# Substitutions in a minibinder against a cobalamin-binding domain protein

The target was a cobalamin B12-binding domain-containing protein from Micromonospora.

Target sequence: MRVLLVAIDERRDRVALDALAAALAEDGIASLHLGAGLQPATLVDAVGRSRPTVVAVWSHSRHGRGPQILGTLAHVSGCRPTVVIAGKGWPPQTTPTAGMLGPCLGLADTVATVANLI

Starting minibinder, 85 residues: MDPEYVAVDYFFDSFDAIKEAKTREEAKKAVYEIRDKQLKLTDDPRVKKFIKKQTKLVEKAGFTKEAFKKELKKDLIKFVIKLLQ

Predicted starting complex, target first:
């Protein structure tokens, strides 16, 4: 699967991710919705097995586990997906680093960013 | 609070309240309390209308977990898509 989707909050961000998956599908882009609450080892395994081009991470709140997920993704060796961060849960001064794009604040932004990468 | 998440919180809080209720009357009371709480968290008339409509559907279904099946969750996702556009 070329696009993996990760939610930080198991309710708010999960529903936002369901919305994103539906919007991507409207543009003919297949994605795998991994949900929320993944253990670091499970996320590493999913990325290693799928070898995605893009991992999109949706977070609504600055107080969630977004940084932990980004840290996990940064340490996946042998696989370098572009990480797209989405939602309002990223600091306004989050500077994109190598292999990271965003923050995307809405669905249209996120879809356009993902589409350009695949 | 962002209006889409007021609606998401309503959905899951109501589902949890029904799941944990020991009687239908307890479920009914809890859903109405959650409705009233969530209506105070937003001034967005689209969100208020959505919450009121969802509450009426839950009433018609008798305040059951089955009310939160595929159809009400699907309605929530469609509503969130509209608000996040």
């Amino acid at each position: 699967m070329r696009v993996l989707l990760v939610a930080i909050d198991e309710r708010r961000d999960r529903v936002a991710l369901d919305a994103l998956a539906a919007a991507l599908a409207e543009d003919g882009i297949a994605s795998l919705h991994l949900g929320a609450g993944l253990q670091p080892a499970t996320l590493v395994d999913a990325v290693g097995r799928s070898r995605p081009t893009v991992v999109a991470v949706w977070s609504h709140s600055r107080h969630g586990r977004g940084p932990q997920i980004l840290g996990t993704l940064a340490h996946v060796s042998g696989c370098r997906p572009t990480v797209v961060i989405a939602g309002k849960g990223w600091p306004p001064q989050t500077t994109p680093t190598a292999g990271m794009l965003g923050p995307c604040l809405g669905l249209a932004d996120t879809v356009a960013t993902v589409a350009n990468l695949i | 609070m962002d209006p889409e998440y007021v609606a998401v919180d309503y959905f899951f809080d109501s589902f949890d309240a029904i799941k944990e209720a020991k009687t239908r009357e307890e479920a009914k009371k809890a859903v109405y309390e959650i409705r009233d709480k969530q209506l105070k968290l937003t001034d967005d008339p689209r969100v208020k209308k959505f919450i009121k409509k969802q509450t009426k559907l839950v009433e018609k279904a008798g305040f059951t977990k089955e009310a939160f099946k595929k159809e009400l969750k699907k309605d929530l996702i469609k509503f969130v898509i509209k608000l996040l556009q």

The site centred on a nonpolar patch formed by target V15, A16, A19, W58 and L107, bordered by the polar residues R11, R12, D18, H60 and K88. Binder helix 4 covered the patch with L76, V80, I81 and L84. Helix 1 paired binder D9 and D16 with target R12 and R11, while binder D2, in the preceding loop, reached target K88.

All structures and outcomes described here were computed predictions, and binding was never measured.

## Variant 1: E20K

Binder E20, in helix 1, had no stable contact with the target, and lysine reversed its charge. The modelled interface improved, making this variant the current lead. K20 formed no lasting contact either, so the contacts did not explain the gain.

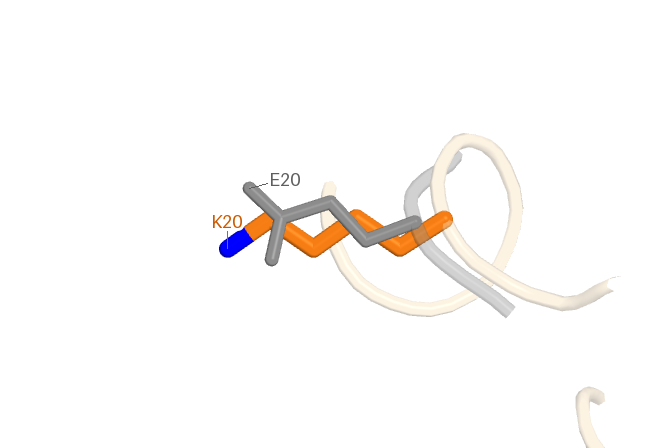
E20K, with the old side chain gray and the new one orange; target residues, blue in other close-ups, are too distant to appear. In every panel, a dashed line is a polar contact in that particular model; the description keeps to bonds found in a majority of the models.

## Variant 2: I77N

Asparagine replaced binder I77, which rested against target D18 from helix 4. The substitution was predicted to be very harmful. No reliable binding pose emerged, possibly because a small polar side chain supported neither the packing nor the helix as well as isoleucine.

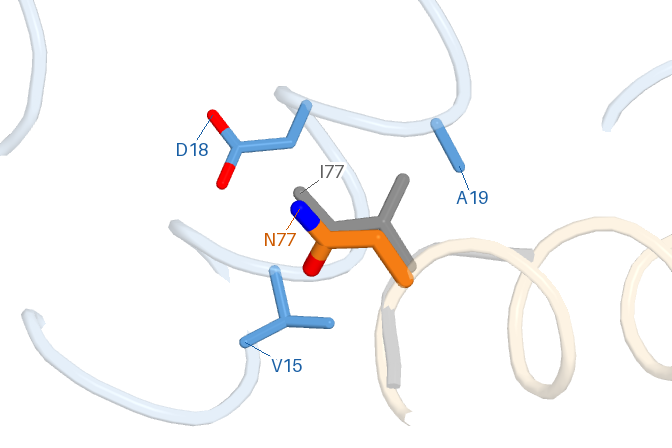
I77N beside target V15, D18 and A19.

## Variant 3: F12Y

Binder F12, lying against target R11 and V15 from helix 1, became tyrosine. The modelled interface deteriorated. Y12 touched the same residues, so the cause was unclear, although its added hydroxyl may have lost water without finding a hydrogen-bond partner.

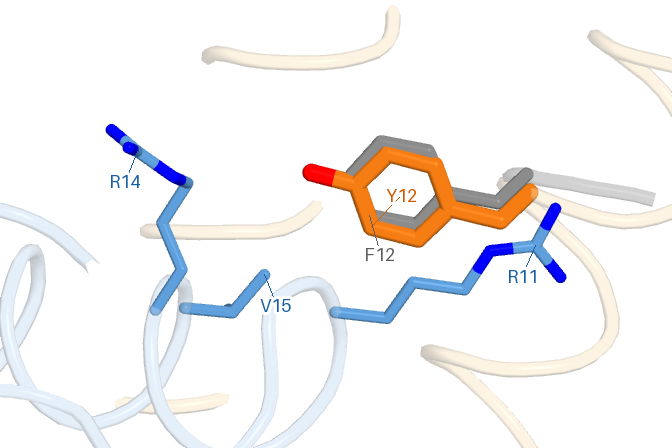
F12Y with target R11, R14 and V15.

## Variant 4: E4Y

Near the start of helix 1, binder E4 made no persistent target contact and was exchanged for tyrosine. This was predicted to be helpful, and Y4 joined K20 in the current lead.

Y4 packed against target R12, A16 and H60 and hydrogen-bonded to the backbone of R12 and A16. Binder D2 also gained a hydrogen bond to target H60, while binder Y5 lost its bond to target W58. Tyrosine probably suited this spot because its ring filled space while holding a hydroxyl against the target's main chain.

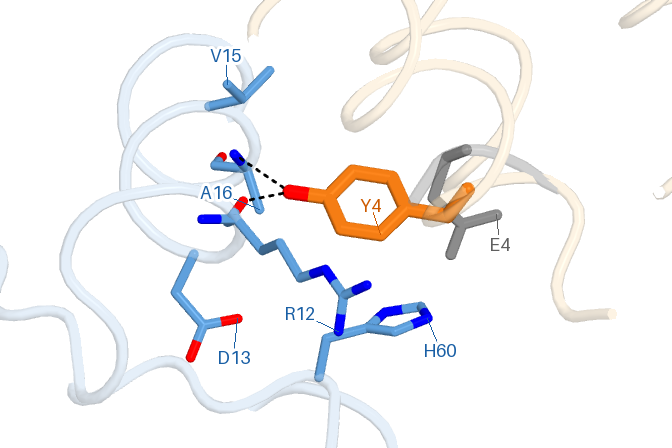
E4Y among target R12, D13, V15, A16 and H60.

## Variant 5: F12Y and E71M

Tyrosine again replaced binder F12, beside target R11 and V15, while methionine replaced binder E71, a helix 4 residue without a stable target partner. Together they were predicted to be harmful. Y12 kept the old contacts, M71 made none, and binder D9 gained a salt bridge to target R11. Given variant 3, F12Y alone could have accounted for the decline.

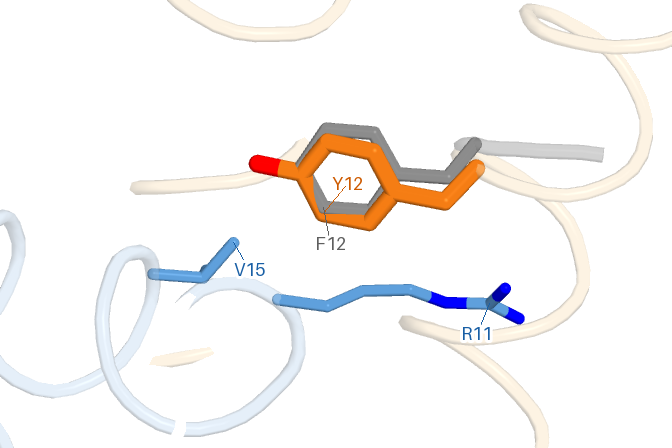
F12Y next to target R11 and V15.

## Variant 6: Y5D

Binder Y5, in helix 1, leaned on target R12 and H60 and hydrogen-bonded to S61. Changing it to aspartate was predicted to be harmless but no better, so the current lead stood. D5 packed against target R12 and formed a salt bridge with it, apparently compensating for the lost ring.

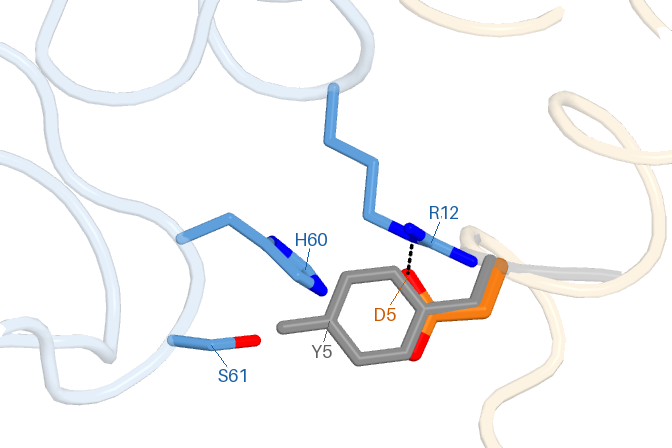
Y5D with target R12, H60 and S61.

## Variant 7: D2Y

Tyrosine replaced binder D2, which hydrogen-bonded to target H60 and formed a salt bridge with K88. The modelled interface deteriorated sharply. Y2 merely rested against those residues, and binder Y4 lost its hydrogen bonds to the target backbone. The aspartate probably helped hold the start of helix 1 in position.

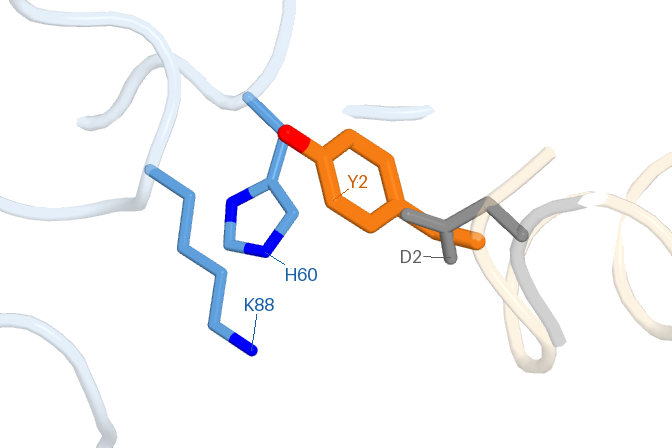
D2Y beside target H60 and K88.

## Variant 8: I81N and L84Q

Amide side chains replaced two nonpolar residues of helix 4. Binder I81 had touched target A19 and L107; binder L84 had touched target A16, W58 and L107, also sharing a backbone hydrogen bond with L107. The pair was predicted to be severely harmful. The binder could not be placed with confidence, probably because polar groups matched the nonpolar patch poorly, though the individual effects were not separated.

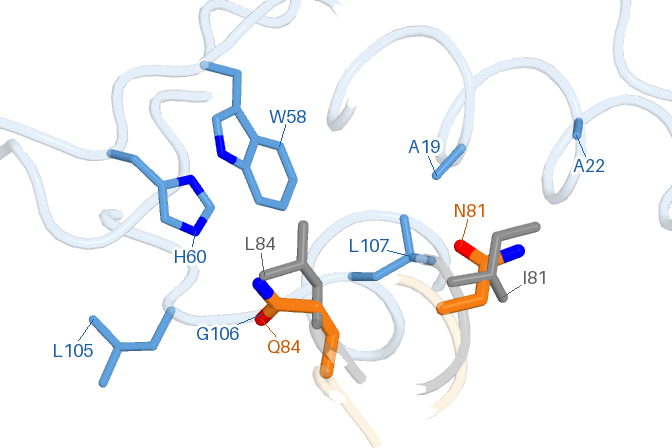
I81N and L84Q with target A19, A22, W58, H60 and L107.

## Variant 9: I81K

Binder I81, in contact with target A19 and L107, was changed to lysine. Relative to the current lead, the modelled interface deteriorated. The binder shifted, K81 lay against target A19 and A22, and binder D2 lost its bonds to target H60 and K88. In this pose the lysine found no acidic partner, which may have left the disruption uncompensated.

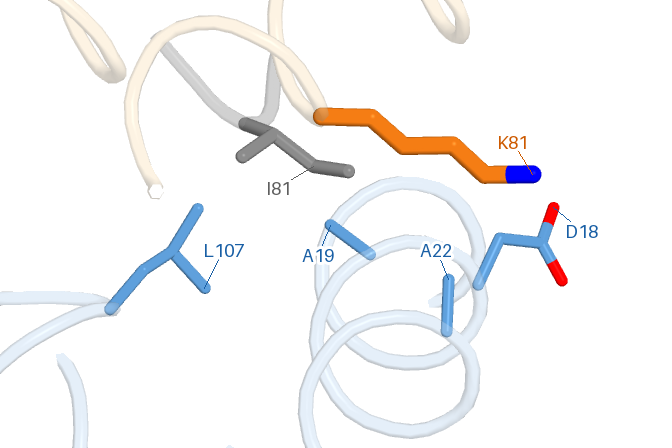
I81K among target D18, A19, A22 and L107.

## Variant 10: D2Y and D9T

This variant replaced binder D2, the partner of target H60 and K88, and binder D9, which formed a salt bridge from helix 1 to target R12. The predicted effect was very harmful, and no dependable pose was found. Removing acids opposite a basic surface was a plausible cause, but D2Y had been so damaging alone that the role of D9T remained unknown.

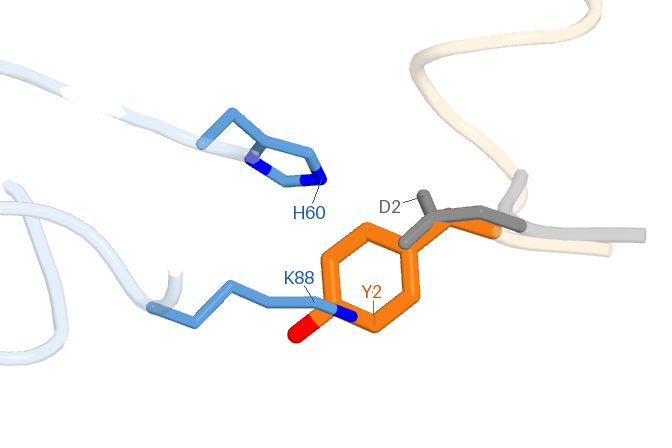
D2Y near target H60 and K88, with the variant superimposed on the earlier design's pose.

## Variant 11: Q85E

The binder's terminal Q85 only grazed target G106, L107 and A108. With glutamate in its place, the modelled interface deteriorated. E85 made a main-chain hydrogen bond with target A108, but its added charge may have been unfavorable beside these nonpolar residues.

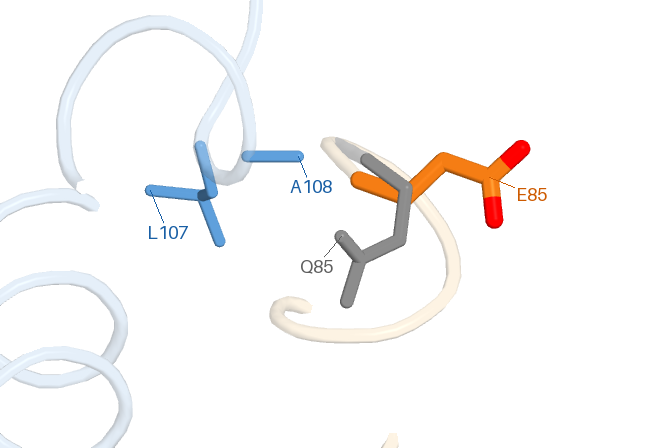
Q85E beside target L107 and A108.

## Variant 12: Y5D and I81K

Two earlier substitutions were combined, replacing binder Y5, which contacted target R12, H60 and S61, and binder I81, which contacted target A19 and L107. The modelled interface improved, and both entered the current lead.

D5 formed a salt bridge with target R12 and a hydrogen bond with H60. K81 retained the isoleucine's packing and reached target E26 in a salt bridge. Neither substitution had helped alone in the same background. Perhaps D5 favored a pose in which lysine could use both its hydrocarbon stem and its charged tip.

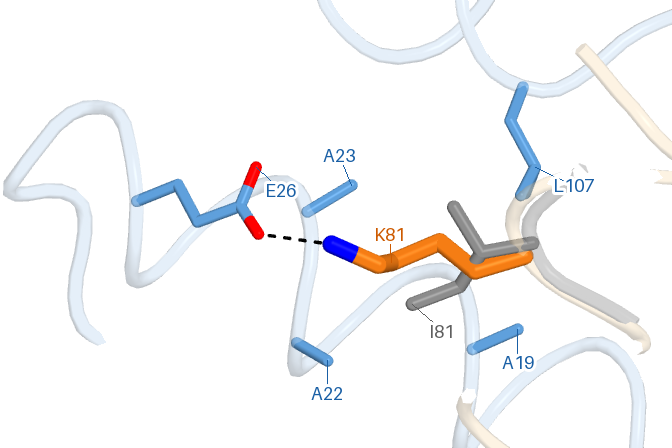
I81K with target A19, A22, A23, E26 and L107.

## Variant 13: D5P and L76I

Proline replaced binder D5, bonded to target R12 and H60, and isoleucine replaced binder L76, which covered target V15 from helix 4. A large deterioration of the modelled interface followed. P5 touched the same residues without polar bonds, I76 scarcely reached target V15, and binder K73 lost its salt bridge to target D18. Either the missing charge or the altered branching could have been responsible.

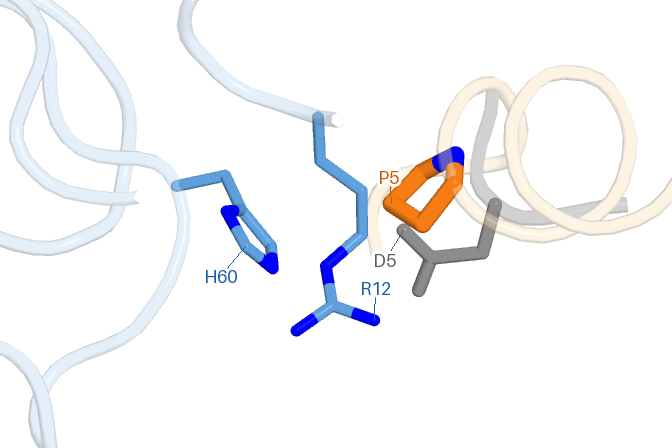
D5P next to target R12 and H60.

## Variant 14: D2N

Asparagine kept the size of binder D2, the partner of target H60 and K88, but removed its charge. The substitution was predicted to be harmful. The binder adopted a different pose, with N2 against target R49, suggesting that the negative charge had helped set its orientation.

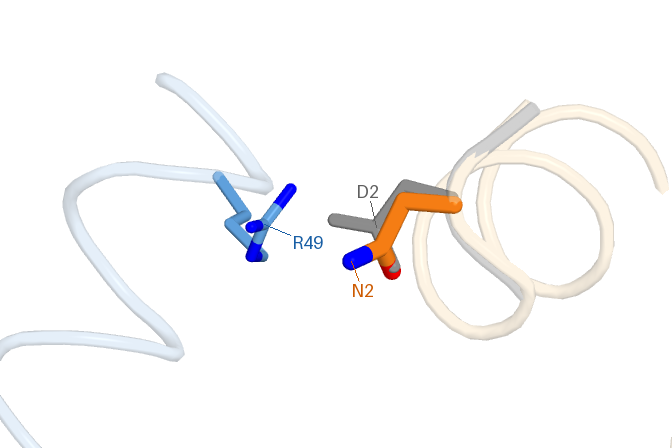
D2N near target R49, with the old binder superimposed on the new pose.

## Variant 15: F12I and Q85W

Binder F12, against target R11 and V15, became isoleucine, and binder Q85, lightly touching target G106, L107 and A108, became tryptophan. The combination was predicted to be helpful and became the current lead.

W85 packed against target L107 and A108, while I12 kept only target R11. That arginine gained a salt bridge with binder D9 and lost the one with binder D16. A broad ring plausibly suited the nonpolar surface at the terminus, but neither substitution was tried alone.

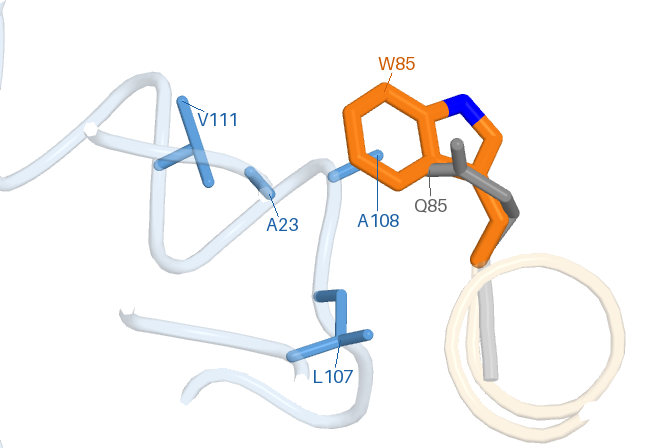
Q85W with target A23, L107, A108 and V111.

## Variant 16: Y4L

Leucine replaced binder Y4, which sat against target R12, A16 and H60 and hydrogen-bonded to the target backbone. The modelled interface deteriorated greatly. L4 touched only target H60, presumably because it lacked the tyrosine's reach and hydroxyl.

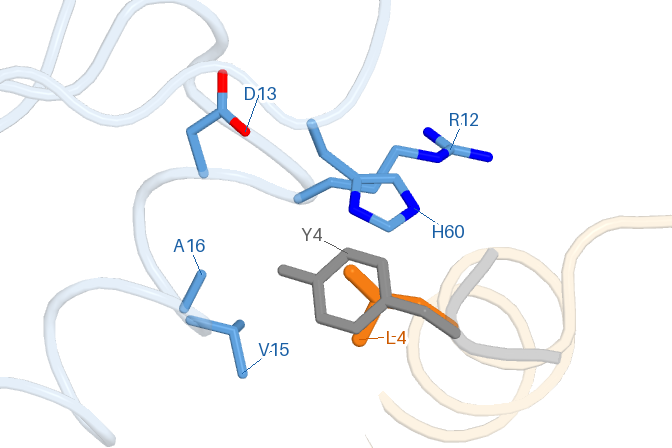
Y4L among target R12, D13, V15, A16 and H60.

## Variant 17: Y4I

Binder Y4, with those same contacts, was next changed to isoleucine. This was predicted to be highly harmful. I4 held no stable target contact, and binder K73 lost its salt bridge to target D18. Nonpolar character alone appeared insufficient here.

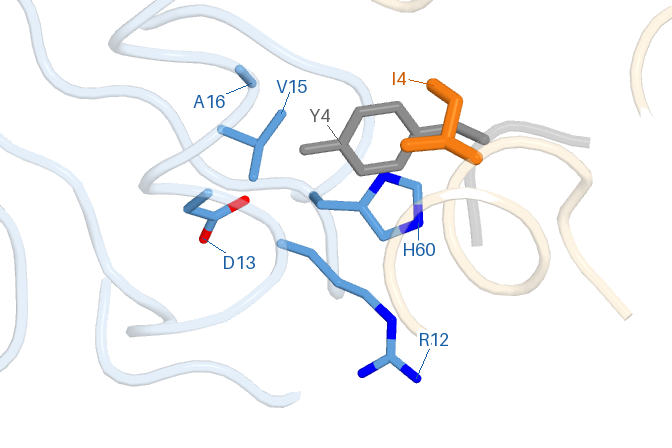
Y4I with target R12, D13, V15, A16 and H60.

## Variant 18: D2S and Y4L

Serine replaced binder D2, bonded to target H60 and K88, while leucine replaced binder Y4 beside target R12, A16 and H60. The modelled interface deteriorated steeply. S2 kept the hydrogen bond to target H60 but not the salt bridge, and L4 touched only that histidine. Y4L had caused a large loss alone, leaving the cost of D2S uncertain.

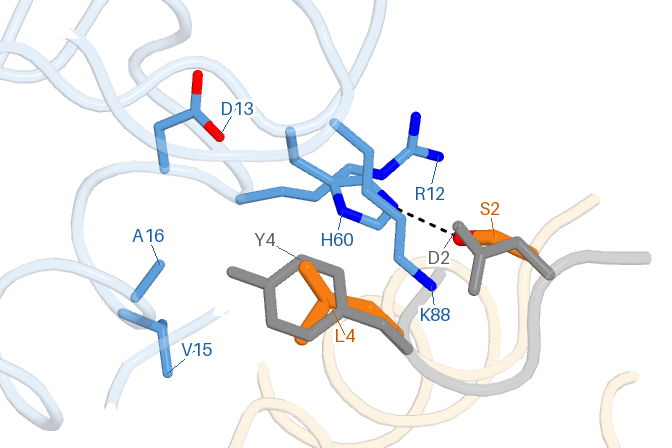
D2S and Y4L with target R12, A16, H60 and K88.

## The final design

Variant 15 was the best overall, carrying E4Y, Y5D, F12I, E20K, I81K and Q85W. Its interface was modelled with confidence and was predicted to be far better than the starting one.

Final sequence: MDPYDVAVDYFIDSFDAIKKAKTREEAKKAVYEIRDKQLKLTDDPRVKKFIKKQTKLVEKAGFTKEAFKKELKKDLIKFVKKLLW

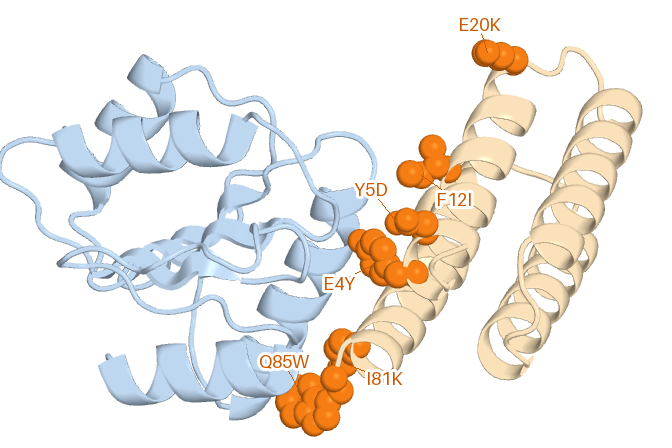
The final complex, with the target pale blue, the binder pale orange and the substituted side chains as orange spheres.

## What the target wanted from a binder

At the basic edge of the site, the predictions favored aspartate at binder position 2, facing target H60 and K88, and tyrosine at binder position 4, reaching the backbone of target R12 and A16. Binder D5, D9 and D13 supplied further acids for target R11 and R12.

Over the nonpolar patch, the favored design kept aliphatic side chains at binder positions 8, 76, 77, 80 and 84, with binder K73 paired to target D18. Lysine at binder position 81 reached target E26 and was favored only alongside binder D5. Binder I12 and W85 were favored as a pair, and K20 without an evident contact.

The predictions argued against removing the charge at binder position 2, shorter aliphatic residues at 4, tyrosine at 12, asparagine at 77 and glutamate at 85. They also disfavored amides at 81 and 84 together, and proline at 5 combined with isoleucine at 76.